# Binder notes: a PepSY-like domain from Chitinophaga

## Sequences

The target is a beta-lactamase-inhibitor-like, PepSY-like domain-containing protein from Chitinophaga, possibly shown here as a single domain. The binder is a 94-residue minibinder.

Target: MKILQIAFALLVSGAFFTPQVKAQEETLLKAERIKADKLPPEVLDAYKKKFPNANLKDIVKLPTKVYKKDWEIEESQQPTGDEEYYNLFLSGDNIQLEALYDRNGNLIRANEVAKNVALPTNTMQYIVKNYKGYLVKKDKVKRLIEPNSINAEWEVTIAKGKDSKRLLFGTDGEFKKEK

Starting binder: MSNEMLKELVEMMKELIKNVDSENLEELLIEFYDKAFKVYDKMLQSPDFSPEEIEEFKQLLPNFVNNVIMEGSKDPEEVKERLEEFLEKLEKLA

In silico complex, binder last:
Amino acid sequence: MKILQIAFALLVSGAFFTPQVKAQEETLLKAERIKADKLPPEVLDAYKKKFPNANLKDIVKLPTKVYKKDWEIEESQQPTGDEEYYNLFLSGDNIQLEALYDRNGNLIRANEVAKNVALPTNTMQYIVKNYKGYLVKKDKVKRLIEPNSINAEWEVTIAKGKDSKRLLFGTDGEFKKEK
Amino acid sequence: MSNEMLKELVEMMKELIKNVDSENLEELLIEFYDKAFKVYDKMLQSPDFSPEEIEEFKQLLPNFVNNVIMEGSKDPEEVKERLEEFLEKLEKLA
Repeated sequence: MKILQIAFALLVSGAFFTPQVKAQEETLLKAERIKADKLPPEVLDAYKKKFPNANLKDIVKLPTKVYKKDWEIEESQQPTGDEEYYNLFLSGDNIQLEALYDRNGNLIRANEVAKNVALPTNTMQYIVKNYKGYLVKKDKVKRLIEPNSINAEWEVTIAKGKDSKRLLFGTDGEFKKEK
Repeated sequence: MSNEMLKELVEMMKELIKNVDSENLEELLIEFYDKAFKVYDKMLQSPDFSPEEIEEFKQLLPNFVNNVIMEGSKDPEEVKERLEEFLEKLEKLA
């Protein structure tokens, strides 16, 4: 029961005392899995437009307080009413997403992990120039998607026979380092 | 469906094959990859393509990179053969 273990871990951190722990515990108890027919139409339309090839796997409805505190949401993004957040778990071919929406369909942030995605051209150019004779075996990209920015880290695995290397690239496809 | 983008890639590949002896061949190969990457990105955002079509096209990108670009043959006839094999795969999708 991993969910129960997580809840008990939060109760233990509540030994730091008092209102903080109780508020987090109450927030977790108020977290609610909901069906797609309970999702606001604006959120439904927004995720389908933003992630058209992803399948909705799960929805967790959470009170504003949890996402403000645990997700470090800025005060300017806090809704003016009794707004609630919807955490959507989406998947597709080699893609896993967790997307946080407000009730109006505004994306607050998303975490994406995608595998074997086509590499940006400048990333490919760097590999071609600096690693002649290697084959591109696989890649993985992690993206943090926010309303005004996308940050990405690419990990590209290349190999030449038994010699294997992992290369890291940033948001704009720029080389960062060889691991 | 939206075969126009794929037909443009087919024509670009045919022109590339005619220039396999070019001194700037590597640059031409990268230009093709860039166009193909942009086509793939548009396919991902379009409701007109099935997941199967998108996956089939996606697989062409690493194939082109590994079998054409990174393979590194200096023999124009060998490069031409690999490009023609790639063209066949691309034409099936177009």

Structures and outcomes on this page are all computed; none has been measured, and whether any of these designs binds in reality is unknown.

## The site

The binder uses two of its helices, helix 2 and helix 3. On the target they face a helix (T121, M124, Q125, I127, V128), the loop before it (N116 to P120), the loop after it (Y131 to Y134) and the start of a strand (L135, V136). A separate loop with N53, D93 and N94 lies at the edge.

In the starting model, binder helix 2 places Y33 and F37 over the target's L119 region, with D34 hydrogen-bonded to T121 and E26 in a salt bridge with K132. Binder helix 3 runs from K58, near N116, through V65 and N66 to I69 and M70, near V128. The surface is mostly greasy, with exposed backbone at its edges.

Each round tries one or two swaps on the current lead, which at the outset is the starting design.

## Helix 3 over V128 and V136

Round 1 is N66H. In the lead, N66 sits on helix 3 against the target's L135 and V136, and its side chain hydrogen-bonds to the backbone of V136. N66H / the target: strongly unfavorable, by prediction. The lead stays as it was. The model does not settle on a placement for H66, so its contacts cannot be read. Histidine is bulkier than asparagine, and it may not fit the same spot.

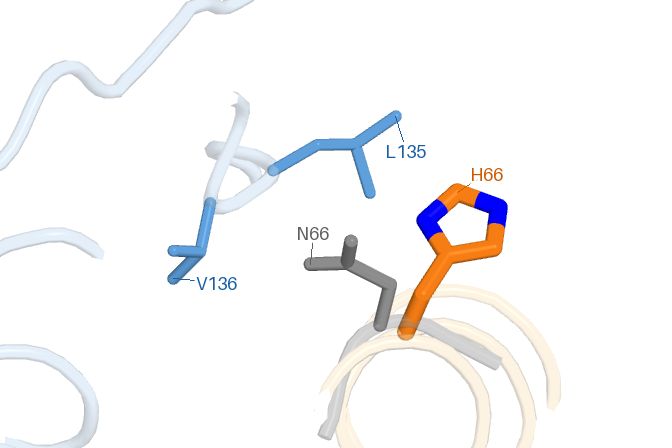
Close-up of N66H laid onto the earlier design's pose, with the old side chain in gray, the new one in orange and target residues L135 and V136 in blue. These views use one predicted model apiece and draw its polar contacts as dashes; some don't hold up in repeat predictions, and the text doesn't count them.

Round 2 is I69L. I69 lies near the end of helix 3, against the target's V128. Engagement of the target by the I69L variant is predicted to intensify, and the swap is carried forward. L69 rests on both M124 and V128, and its backbone hydrogen-bonds to K132. Nearby, the binder's M70 gains contact with Y131 and a backbone-to-backbone hydrogen bond with G133, while E26 loses its contact with V128. Both residues are greasy and equal in size, so the difference probably lies in the side chain's shape.

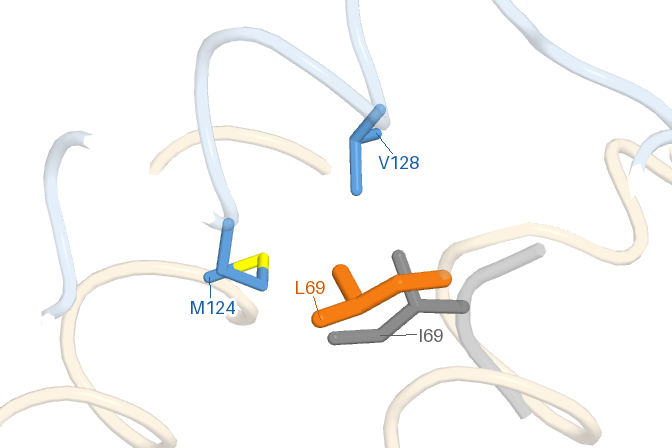
Close-up of I69L with target residues M124 and V128.

Round 3 is K58A + L69N. K58, toward the start of the helix 3 contact, hydrogen-bonds to the backbone of the target's N116; L69 has the contacts just described. Assuming the binder acquires K58A + L69N, the complex with the target is predicted to be far less stable, and the lead is kept. The binder settles in a different pose, where A58 makes a backbone hydrogen bond to T121 and N69 only grazes V136 and K137. Losing a greasy side chain at 69 is a likely part of the cost, but the round cannot separate the two swaps.

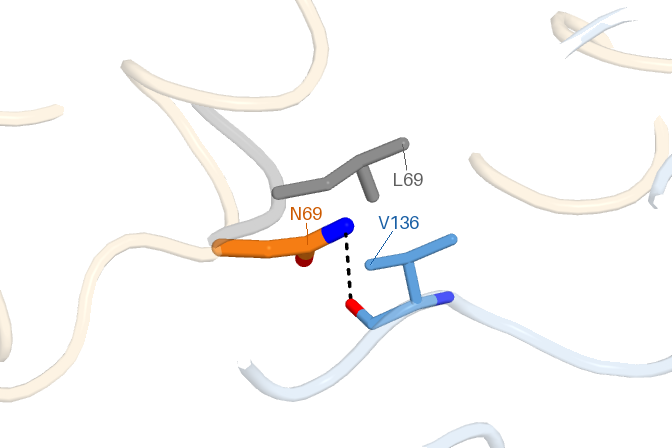
Close-up of L69N, the old binder laid onto the new pose, with target residue V136.

Round 4 is N66S, back at the position that touches L135 and V136 and hydrogen-bonds to the backbone of V136. Judged against the current lead, the N66S variant's hold on the target is predicted to be much looser. The swap is dropped. S66 keeps only a glancing touch on L135 and V136, and the hydrogen bond is gone. Serine is polar too, but it is shorter than asparagine and probably falls short of the strand.

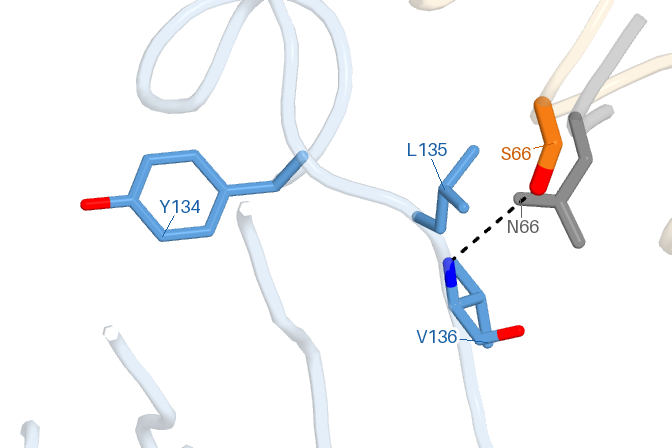
Close-up of N66S with target residues Y134, L135 and V136.

## Along helix 3, from the N116 loop to the far end

Round 5 is K58Y + P62M. K58 still has its hydrogen bond to the backbone of N116, while P62, one turn further along helix 3, has no steady contact with the target. Model output for K58Y + P62M: improved predicted binding to the target. Both swaps join the lead. Y58 lies across the target's N116, V117 and A118, and M62 reaches V136. Elsewhere on the binder, Y40 now touches V117, M70 touches V136, and L44 makes a backbone hydrogen bond to N53. The likely reason is added greasy and aromatic surface, though the share due to each swap is unknown.

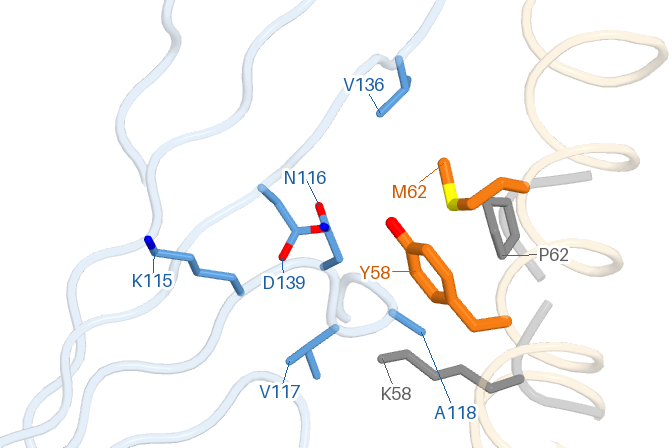
Close-up of K58Y + P62M with target residues K115, N116, V117, A118, V136 and D139.

Round 6 is Q45Y + M70L. Q45, on helix 2, just grazes the target's N53. M70, at the far end of helix 3, touches I127, V128, Y131, Y134 and V136 and shares a backbone-to-backbone hydrogen bond with G133. Q45Y + M70L / the target: about neutral, by prediction, so the lead does not change. Y45 hydrogen-bonds to R143, while L70 keeps I127 and V128, adds L135 and loses the rest, including the bond to G133. Gains and losses may offset each other, but the pair cannot show which swap does what.

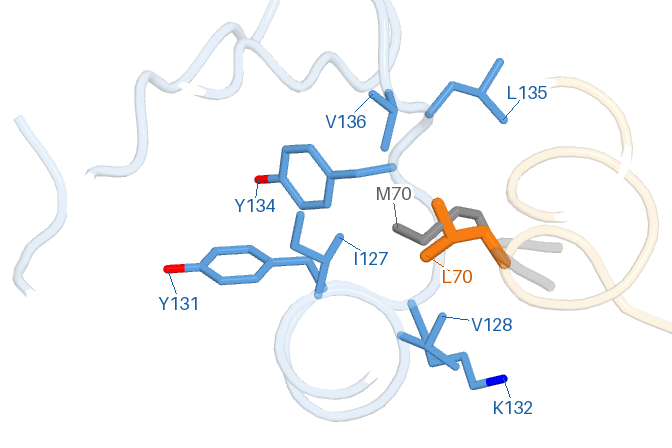
Close-up of M70L with target residues I127, V128, Y131, K132, Y134, L135 and V136.

Round 7 is P51L. P51 sits at the edge of the interface, at the start of helix 3, with a slight touch on the target's D93. Engagement of the target by the P51L variant is predicted to persist about unchanged, and the lead stands. L51 rests on N53 instead. That is one more contact, but with a polar residue, which may offer a greasy side chain little.

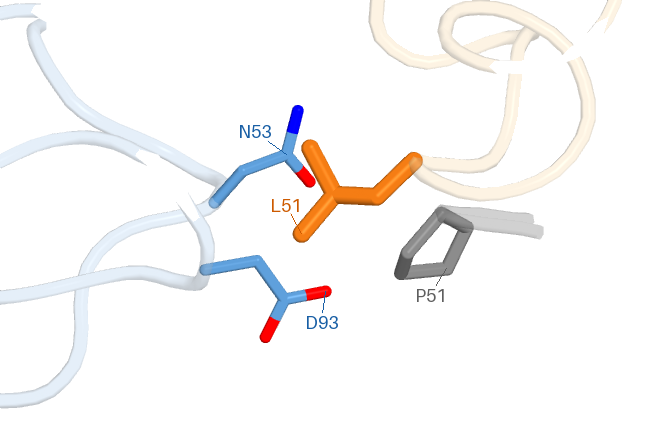
Close-up of P51L with target residues N53 and D93.

## Helix 2 over A118, L119 and P120

Round 8 is F37M + G72N. F37, in the middle of helix 2, covers the target's A118, L119 and P120. G72, in the loop after helix 3, lightly touches K132. Assuming the binder acquires F37M + G72N, the complex with the target is predicted to be about as stable as before. The lead is kept. M37 makes only light contact with A118, L119 and T121, while N72 sits more firmly against K132. Methionine is still greasy, which may be why the thinner contact costs so little here.

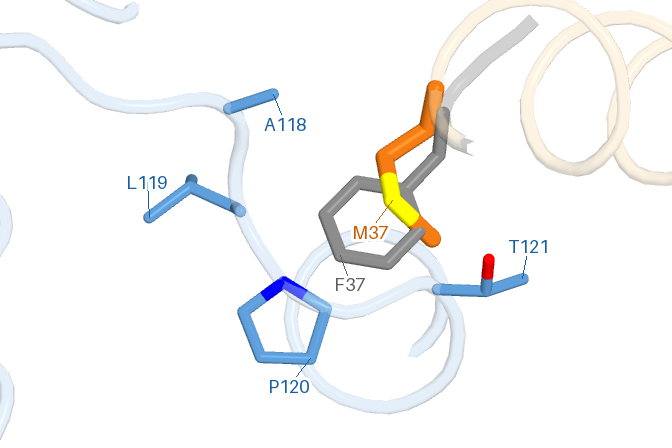
Close-up of F37M from the F37M + G72N pair, with target residues A118, L119, P120 and T121.

Round 9 is I30L + Y58L. I30, on helix 2, rests on the target's Q125; Y58 covers N116, V117 and A118. Judged against the current lead, the I30L + Y58L variant's hold on the target is predicted to be neither clearly firmer nor looser, and neither swap is kept. L30 still rests on Q125, and L58 keeps V117 and A118 but loses N116. Leucine is greasy as well, so it probably serves the V117 and A118 surface nearly as well as the aromatic ring.

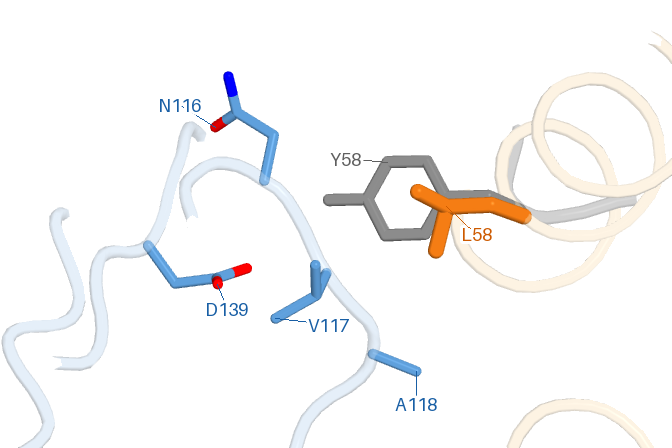
Close-up of Y58L with target residues N116, V117, A118 and D139.

Round 10 is Y33S + F37E. Y33 hydrogen-bonds to the backbone of the target's L119 and lies on T121 and M124; F37, one turn along, covers A118, L119 and P120. Model output for Y33S + F37E: severely impaired predicted binding to the target. The lead stays. S33 only brushes M124, E37 keeps A118 alone, and Y58 loses A118. The pair removes two aromatic rings and puts a charge on a greasy patch, a likely penalty, though the damage cannot be divided between the swaps.

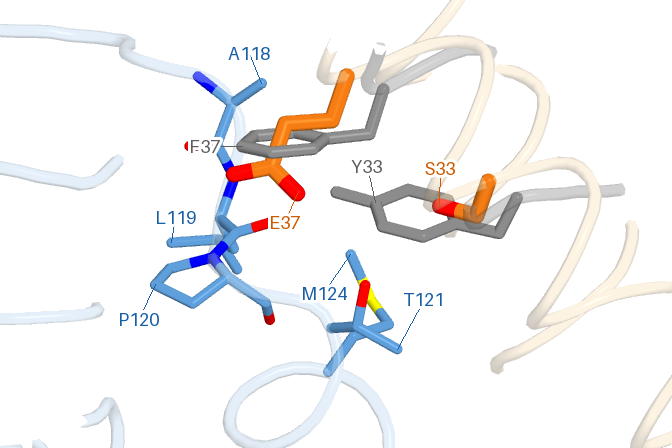
Close-up of Y33S + F37E with target residues A118, L119, P120, T121 and M124.

Round 11 is F37M on its own, at the position that covers A118, L119 and P120. F37M / the target: close to no effect, by prediction. The lead is unchanged. M37 stays on A118 but gives up L119 and P120, and Y58 loses A118. The contacts alone would suggest some loss, so they do not explain the result.

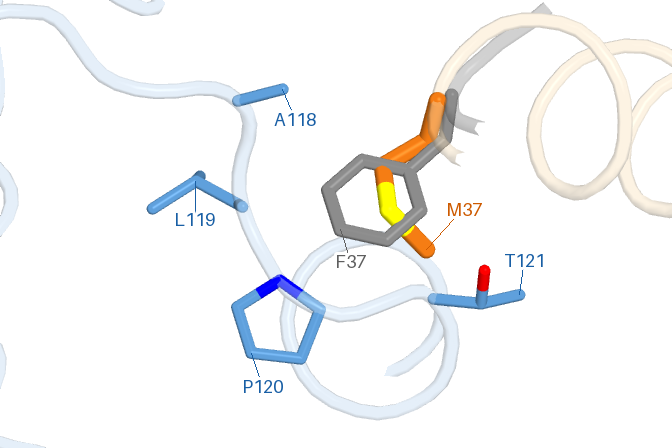
Close-up of F37M alone, with target residues A118, L119, P120 and T121.

Round 12 is F37Y + E55K. F37 has the same three contacts, and E55, near the start of helix 3, barely meets the target's N94. Engagement of the target by the F37Y + E55K variant is predicted to continue much as before, and the lead stays. Y37 holds A118, L119 and P120, while K55 lightly touches D93. Tyrosine keeps the aromatic ring, which fits the unchanged contacts. K55 brings a positive charge near a negative one, but with so light a touch it may count for little.

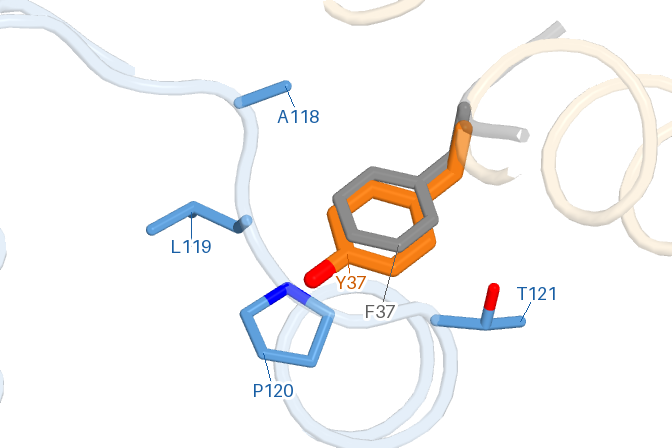
Close-up of F37Y with target residues A118, L119, P120 and T121.

## The core of the interface, on both helices

Round 13 is L61Q + L69N. L61, on helix 3, barely touches the target's A118, and L69 rests on V128 with its backbone hydrogen bond to K132. Assuming the binder acquires L61Q + L69N, the complex with the target is predicted to be far less stable. The lead remains. Q61 touches A118 as lightly as before. N69 stays on V128 and its side chain hydrogen-bonds to the backbone of Y131 and Y134, but M70 loses I127 and V128, and V65 loses V136. The new hydrogen bonds evidently do not make up for the rest in the model; a polar group in a greasy spot is a plausible cause.

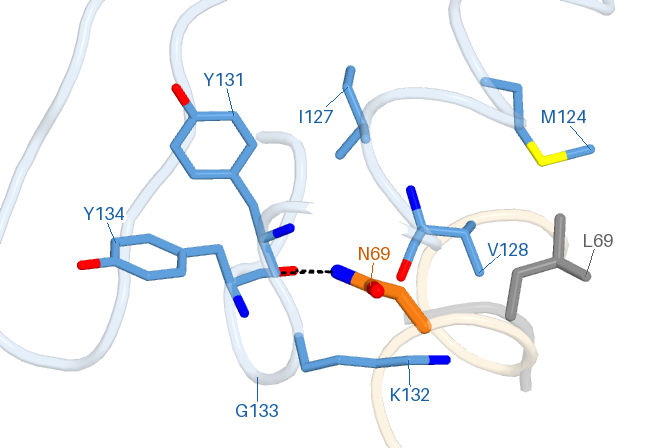
Close-up of L69N with target residues M124, I127, V128, Y131, K132, G133 and Y134.

Round 14 is Y40W. Y40, on helix 2, lies against the target's V117 and A118. Judged against the current lead, the Y40W variant's hold on the target is predicted to be about equally firm, so the swap is not adopted. W40 rests on the same two residues. Around it, E55 gains a hydrogen bond to N116, while V65 and M70 both lose V136. One large aromatic side chain replaces another, which probably explains the small effect.

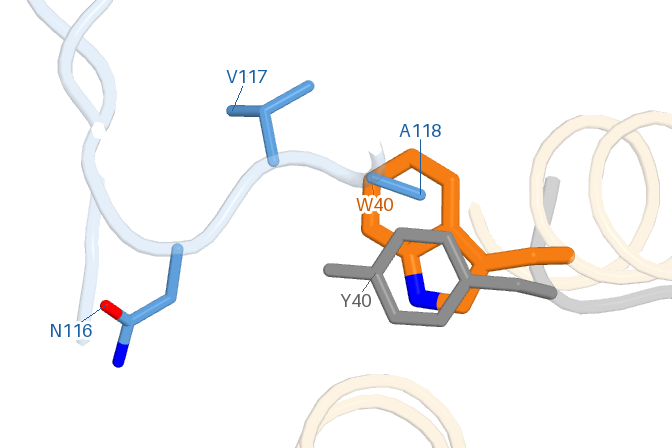
Close-up of Y40W with target residues N116, V117 and A118.

Round 15 is V65W. V65, midway along helix 3, fits against the target's M124 and V136. Model output for V65W: severely impaired predicted binding to the target. The lead holds. W65 touches more of the target, reaching M124, I127, V128 and V136, yet L69 loses V128, and M70 loses both V136 and its hydrogen bond with G133. Tryptophan is much larger than valine, and it probably crowds out its neighbours.

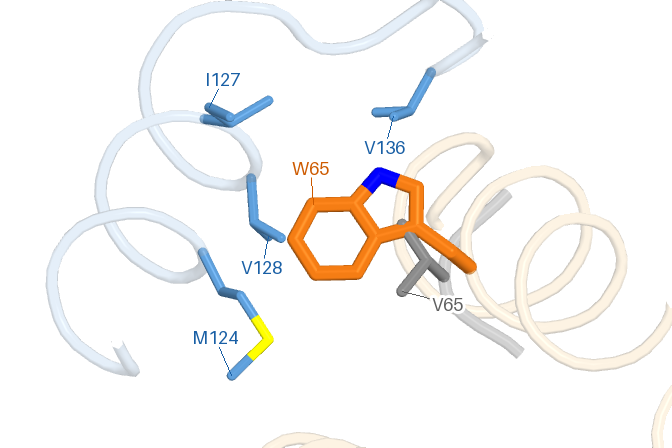
Close-up of V65W with target residues M124, I127, V128 and V136.

Round 16 is F37I + N66L. F37 covers A118, L119 and P120; N66 touches L135 and hydrogen-bonds to the backbone of V136. F37I + N66L / the target: strongly unfavorable, by prediction. Neither swap is kept. The pose shifts. I37 retains only A118, and L66 lies on M124, V128 and V136 but cannot replace the side-chain hydrogen bond. D34 also loses its contact with T121, and I30 loses Q125. The lost polar group at 66 is a likely factor, though F37I may add to the harm.

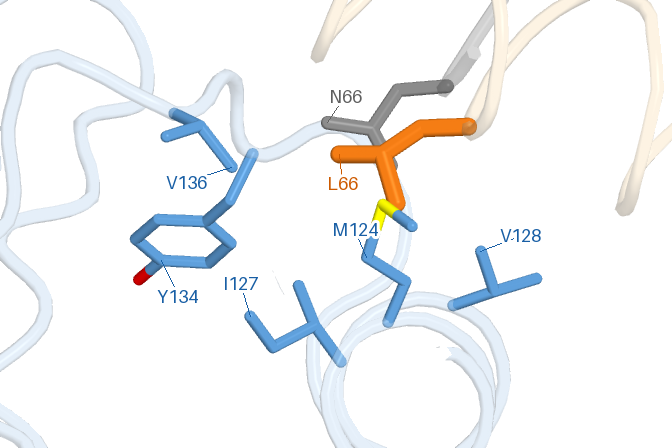
Close-up of N66L, the old binder laid onto the new pose, with target residues M124, I127, V128, Y134 and V136.

Round 17 is E55L + L69Y. E55 barely meets N94, and L69 sits on V128 with its backbone hydrogen bond to K132. Engagement of the target by the E55L + L69Y variant is predicted to wane sharply, and the lead is kept. The pose is different: L55 lightly touches N116 and A118, and Y69 lies on V128 and K132. Tyrosine is larger than leucine and may not fit the space at 69, but E55L could also contribute.

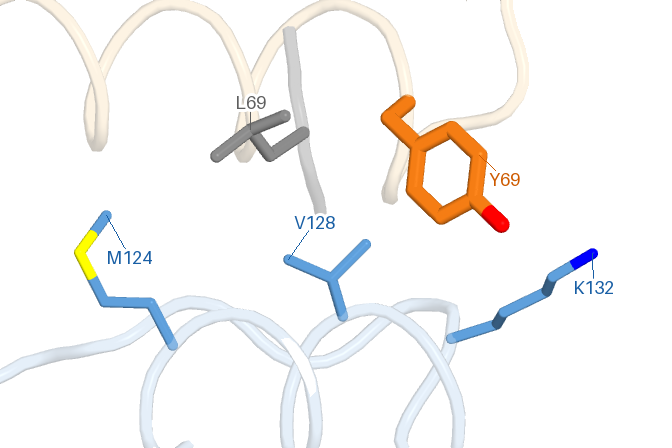
Close-up of L69Y with target residues M124, V128 and K132.

## The final design

The best design overall is the lead from round 5, which carries I69L, K58Y and P62M. It is predicted to bind far better than the starting binder.

Final binder: MSNEMLKELVEMMKELIKNVDSENLEELLIEFYDKAFKVYDKMLQSPDFSPEEIEEFYQLLMNFVNNVLMEGSKDPEEVKERLEEFLEKLEKLA

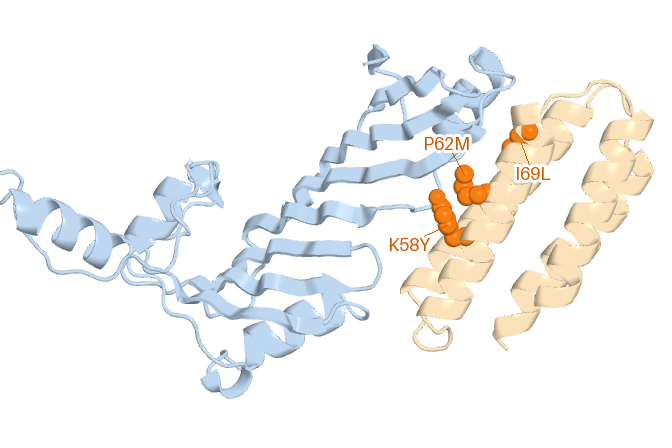
The whole final complex, with the target in pale blue, the binder in pale orange and the side chains that differ from the start as orange spheres.

## What this target wants from a binder

The predictions favor a mostly greasy binder face with a few well-placed polar groups. At 66, keep asparagine, whose side chain bonds to the backbone of the target's V136: histidine and serine each fail alone, and leucine fails alongside F37I. At 69, leucine is favored over isoleucine beside V128. Asparagine and tyrosine there appear only in losing pairs, so the case against them is strong but not isolated. At 65, keep valine, since tryptophan alone is predicted to do great harm even as it touches more of the target.

Over the target's N116 to A118, a large greasy or aromatic side chain at 58 looks useful. Tyrosine arrives there in a winning pair with P62M, and leucine does about as well in a pair with I30L. Position 40 accepts tyrosine or tryptophan. Position 37 tolerates methionine, and tyrosine in a pair, but glutamate and isoleucine appear there only in losing pairs. Y33 is best left alone, because its one replacement, serine, falls in the same losing pair as F37E.

The edge near N53 and D93 seems to offer little: P51L alone changes almost nothing. The main things to avoid are polar or charged groups against the greasy surface, oversized side chains in the middle of helix 3, and the loss of N66's hydrogen bond. More contacts do not by themselves mean a better predicted binder.